Designing a minibinder against bacterial MepB

Target sequence, MepB: MNSLPIFEKAVGTITLLSEEKQNAEYEGFLCQVNESQQLIRSRLAKKTPKKEGYFVAFWEKNQQNQNEAFDATEAPEMLAIVIADQEKQGLFLLPKECLIQQKILKTHQQKGKMAARFYPSWCQNLNQTAKKTQKWQLTYFTDLSKY

Starting minibinder, 94 residues: MTEIEASLEELLFFARFAAESNPEERRRYEQLAYAAQGLLRALRAQPGGQQQQEQLAQDPDWQALMRADDDAEANDEEDLERVGRAFERVQRRQ

A model of the two together, with the target as the first chain:
């Protein structure tokens, strides 16, 4: 997995609990951080051909083989979004409360999101909506870019 | 790559993701991806592709789609019909 070295640089050594087979390009996994015992779900974000920021899928198959957003009840404490764009690298580490507040996780009161776009500190030429999104996202961002 | 080509590549990316993530609407998104791929191929292969790009850039349905929020859940029948109309007009030289 291309994201794992970047992930461990940000959070320390981990015990891998599972890998998501269906979204191989997003390198989905669940882990436990060895030192803190925190449960973290991880996804690798993708660069898209034109728009600034990095796109990530947040869907999984339920027991009925239907796609749904991640469920807040079963979600781990943290969701990590890894950015690997050549030398530009980093990680967003989002607590469950943030994911609920931003309507990413499915609850009884909200549908959740099937995808989102993440804006590291180096993204430029953002429109007004994307600038607002970047502002709250950067609270959770660690820049790990190589010089 | 031109602005229109980059926009078509982005639309193609979105359509492919939407087809995978929304099985009830898979057919609609696959049709959108097929149309976008076809237009992209035509624009790159022919000397007249610049004229088609200019016509598409000025198309009111295309402009409305490019200004729309890219929230995956806001993708509906009207957006698909807009794309279809814009592609038809460009290919028919209306």

The site on MepB includes a loop carrying Thr48, Pro49, Lys50 and Lys51, next to strands that present the nonpolar side chains of Phe55, Ala57, Trp59 and Ala115. Arg117 and Lys113 add more positive charge, while Asn67 and Asn127 offer neutral polar groups. The starting binder meets this surface mainly with helix 1, and helix 4 also makes contact. All structures and binding outcomes described here are computed, not measured.

Each step tests a mutation against the reference, meaning the best design up to that point. Mutations are always in the binder.

1. F14M is predicted to improve binding. The binder's Phe14, in helix 1, has no stable contact with MepB, whereas Met14 rests against the target's Phe55. Methionine is still hydrophobic but can bend in ways a rigid ring cannot, which may be how it reaches this aromatic surface. The variant becomes the reference.

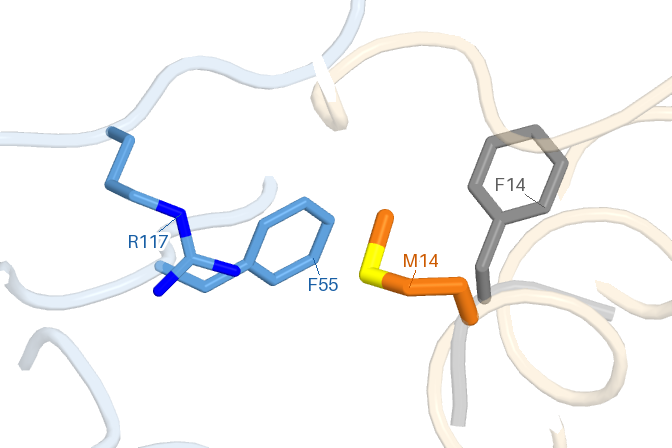
F14M with MepB's Phe55 and Arg117, showing the old side chain in gray, the new one in orange and target residues in blue. Throughout, dashed lines are the polar contacts of just the one model drawn; the text goes by what most predictions agree on, which may be fewer bonds.

2. F13Q is predicted to be severely damaging. In the reference, Phe13 of helix 1 lies against the target's Lys46, Thr48, Pro49 and Phe55, and with glutamine there the binder cannot be placed reliably on MepB. That leaves no new contacts to examine, but a polar amide is probably a poor substitute for a broad ring that touches both loop and strand. Phe13 stays.

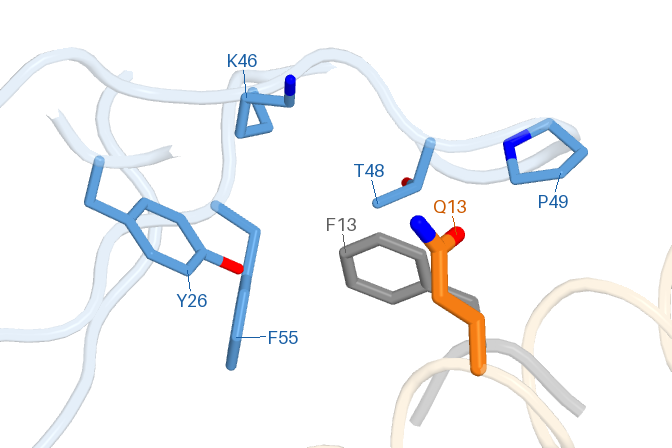
F13Q among the target's Tyr26, Lys46, Thr48, Pro49 and Phe55.

3. M66E, in helix 4, is predicted to be tolerated, with no clear gain. Met66 only grazes the target's Lys50, while Glu66 forms a salt bridge with it, and the binder's Asp70 gains one with the target's Lys51. Charge pairs at a surface often do little more than repay the cost of displacing water, which could be the case here. The reference is unchanged.

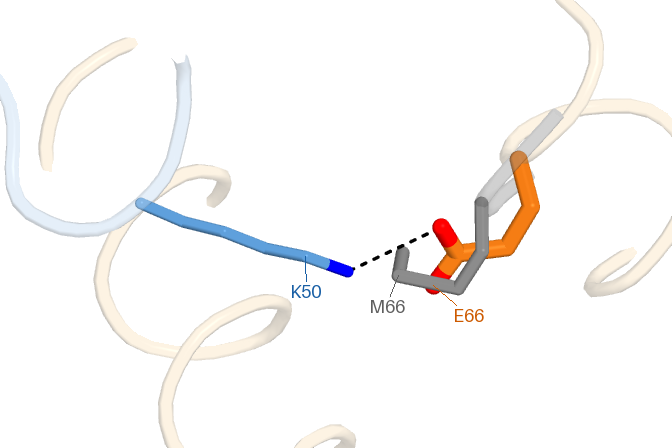
M66E beside Lys50 of MepB.

4. D69I gives a far better predicted binder. Asp69, in helix 4, hydrogen bonds to the target's Asn127 and Thr129 and sits against the latter. Ile69 instead uses its backbone to hydrogen bond to the target's Lys51. The binder's following loop also engages MepB: the backbone of Ala72 bonds to Lys51, Ala74 meets Phe55, and Asn75 bonds to the backbone of Ala115. Meanwhile the binder's Met14 loses its contact with Phe55. Since the isoleucine side chain has no evident partner, the benefit may come from releasing the aspartate's contacts and letting the binder settle differently. D69I is carried forward with F14M.

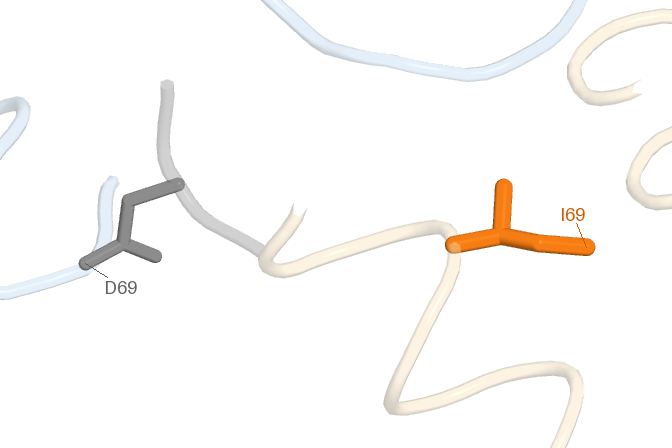
D69I with the old binder laid onto the new pose, where no target residue is near enough to be drawn.

5. D71G is computed to be neutral. Asp71 of helix 4 only brushes the target's Asn127, and Gly71 has no lasting contact, so the side chain seems to contribute little to the interface. The mutation is not kept.

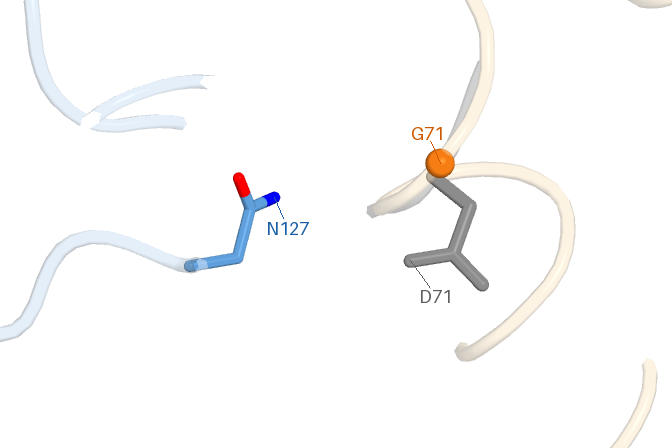
D71G and the target's Asn127.

6. F13D is computed to be highly unfavorable. The binder gives up the ring that covers the target's Thr48 and Phe55, and no dependable bound arrangement emerges. Although the site is rich in positive charge, a short carboxylate at this position would presumably face nonpolar surface that it can neither fill nor complement. The reference keeps Phe13.

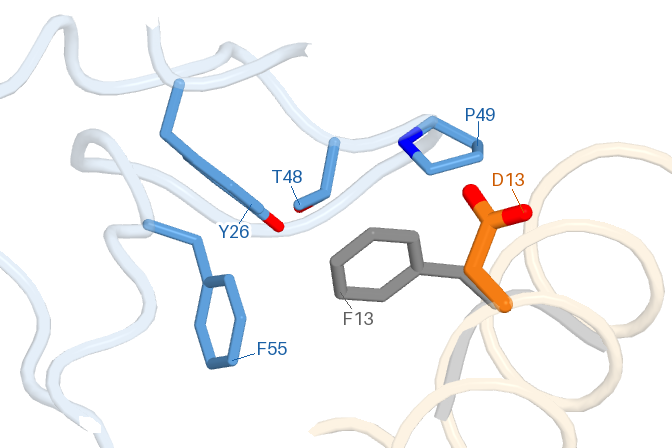
F13D laid onto the reference pose, with MepB's Tyr26, Thr48, Pro49 and Phe55.

7. With E10W, the design is predicted to bind more weakly. Glu10 in helix 1 hydrogen bonds to the target's Thr48 and to the backbone of Lys50 and Lys51, lies against both lysines, and forms a salt bridge with Arg117. Trp10 touches much the same patch of MepB (Thr48, Pro49, Lys51, Phe55 and Arg117) but makes none of those polar bonds. Neighboring contacts shift too: the binder's Ala6 and Ser7 leave the target's Lys50, its Met1 and Glu9 move onto that lysine, and its Asp70 pairs with Lys51. Bulk apparently cannot make up for a well-matched carboxylate, and Glu10 stays.

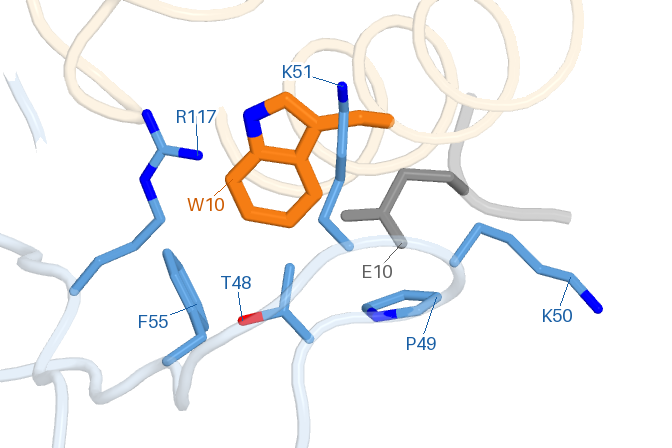
E10W with the target's Thr48, Pro49, Lys50, Lys51, Phe55 and Arg117.

8. F13N is predicted to impair binding greatly. Where the binder's Phe13 sits on the target's Thr48 and Phe55, Asn13 yields no trustworthy model of the complex. Asparagine is close to aspartate in size but uncharged, so the loss of the ring looks like a better explanation for both results than charge. The variant is set aside.

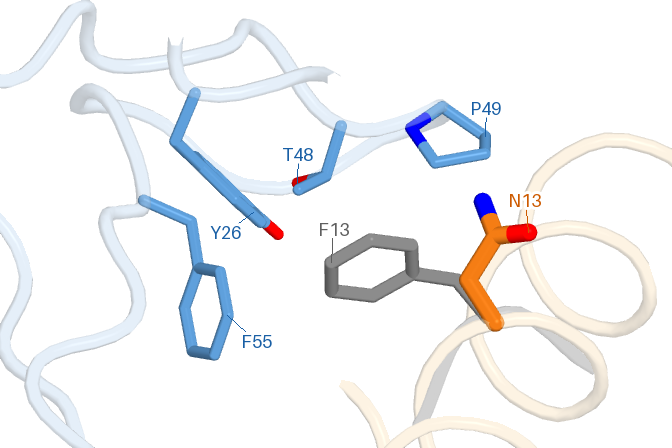
F13N laid onto the reference pose, alongside the target's Tyr26, Thr48, Pro49 and Phe55.

9. E9Q leaves predicted binding about where it was. Both Glu9 and Gln9 lean from helix 1 onto the target's Pro49, which suggests that this contact uses the shape they share and does not need the charge. The reference stands.

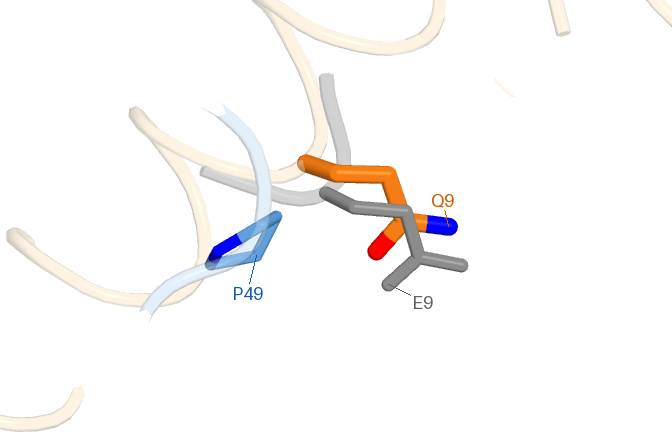
E9Q next to Pro49 of MepB.

10. F13R makes a much poorer predicted binder. The phenyl ring's contacts with the target's Thr48 and Phe55 again give way to a complex with no reliable arrangement. Arginine is large, so size alone is evidently not enough, and its charge may also be unwelcome near the target's Arg117. Phe13 is retained.

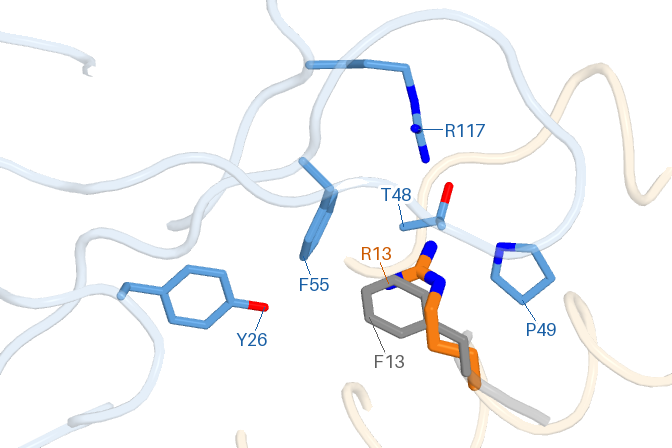
F13R with MepB's Tyr26, Thr48, Pro49, Phe55 and Arg117.

11. E10A is computed to be strongly unfavorable. Ala10 still touches the target's Lys51, but the hydrogen bonds to that loop and the salt bridge to Arg117 are gone. Farther away, the binder's Asn75 loses its bond to the backbone of the target's Ala115, while the binder's Ala74 gains contact with Ala115 and Ala116. The penalty is larger than for tryptophan, plausibly because alanine removes the polar network and offers almost no packing in return. The reference keeps Glu10.

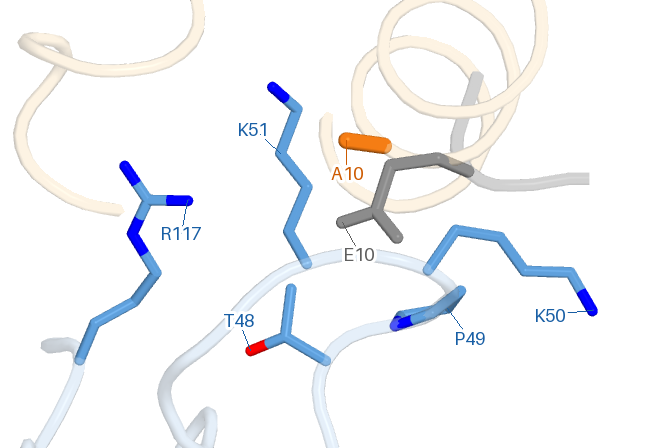
E10A facing the target's Thr48, Pro49, Lys50, Lys51 and Arg117.

12. E20R is predicted to be tolerated without being advantageous. Glu20, near the end of helix 1, lies against the target's Trp59, whereas Arg20 hydrogen bonds through its backbone to the target's Asn67. That reversing the charge matters so little argues against any important charge pairing here. The mutation is not carried forward.

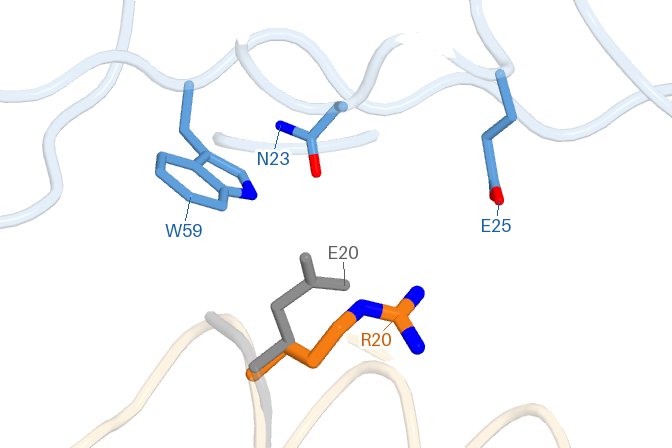
E20R near Asn23, Glu25 and Trp59 of MepB.

13. S7E makes no clear difference to predicted binding. In helix 1, the hydrogen bond from Ser7 to the target's Lys50 becomes a salt bridge and a packing contact from Glu7. Elsewhere, the binder's Asn75 lets go of the target's Ala115, and the binder's Ala74 settles against Ala115 and Ala116. The gains and losses may cancel, or either polar partner may serve the lysine equally well. Ser7 stays.

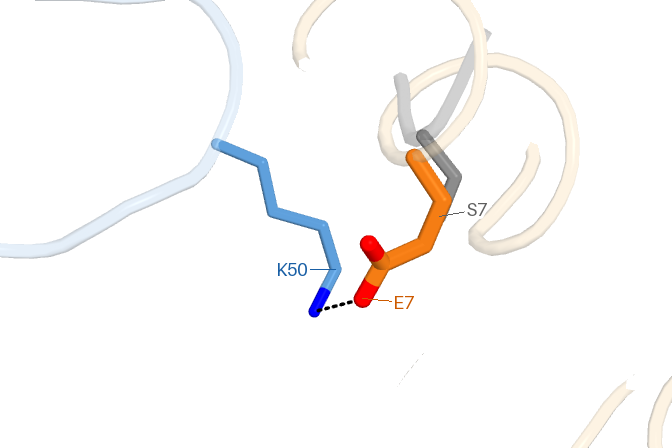
S7E with the target's Lys50.

14. E20Q is computed to be neither favorable nor unfavorable. As with arginine, the binder exchanges a contact with the target's Trp59 for a hydrogen bond from its own backbone to the target's Asn67. Acidic, basic and neutral side chains thus fare alike, as might be expected where the main chain can supply a contact. The reference is unchanged.

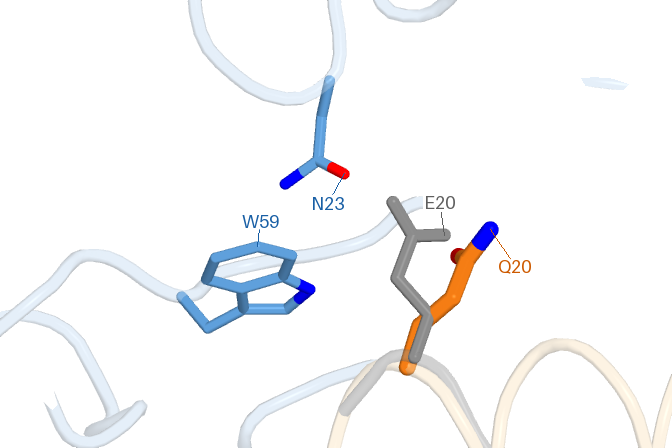
E20Q beside MepB's Asn23 and Trp59.

15. N75D is predicted to be advantageous. Asn75, in the loop after helix 4, touches the target's Ala115 and hydrogen bonds to its backbone. Asp75 keeps those interactions, extends both to the target's Met114, and adds a salt bridge with Lys113. The binder's Glu73 now pairs with that same lysine. A carboxylate of nearly the same shape as the amide probably suits this spot because it can accept backbone hydrogen bonds while also answering a positive charge. This variant becomes the reference.

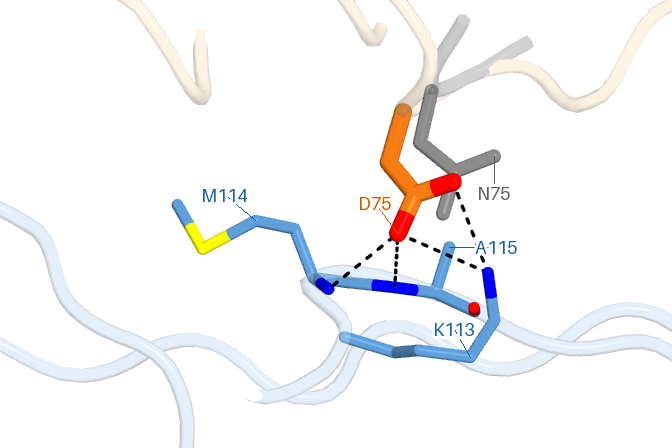
N75D with the target's Lys113, Met114 and Ala115.

The best design overall carries F14M, D69I and N75D. It is predicted to bind far more tightly than the starting design, and its interface is modelled with confidence.

Final sequence: MTEIEASLEELLFMARFAAESNPEERRRYEQLAYAAQGLLRALRAQPGGQQQQEQLAQDPDWQALMRAIDDAEADDEEDLERVGRAFERVQRRQ

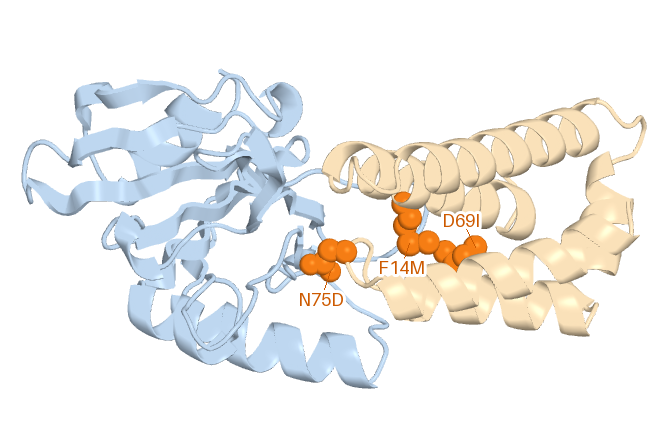
The whole final complex, with MepB in pale blue, the binder in pale orange and the side chains that differ from the start as orange spheres.

The predictions favor a binder anchored by two kinds of side chain on helix 1. Position 13 calls for a large nonpolar group, here phenylalanine, over MepB's Thr48, Pro49 and Phe55, although no other hydrophobic residue is tested there. Position 10 calls for a glutamate that links the backbone of the target's Lys50 and Lys51 with Thr48 and Arg117. The binder's Phe17 also covers the target's hydrophobic patch around Phe55 and Trp59, but no step tests its importance. Methionine is preferred to phenylalanine at position 14, though its direct contact does not persist in the final model.

Around the end of helix 4, the predictions favor isoleucine over aspartate at position 69, apparently because the following loop can then reach MepB. They also favor aspartate at position 75, facing the target's Lys113 and the backbone of Met114 and Ala115. Binder positions 7, 9, 20, 66 and 71 accept the substitutions tried without clear benefit, so an extra salt bridge to the target's Lys50 should not be counted on. The changes to avoid are polar or charged residues at position 13 and the loss of the carboxylate at position 10, whether to a bulky side chain or a small one.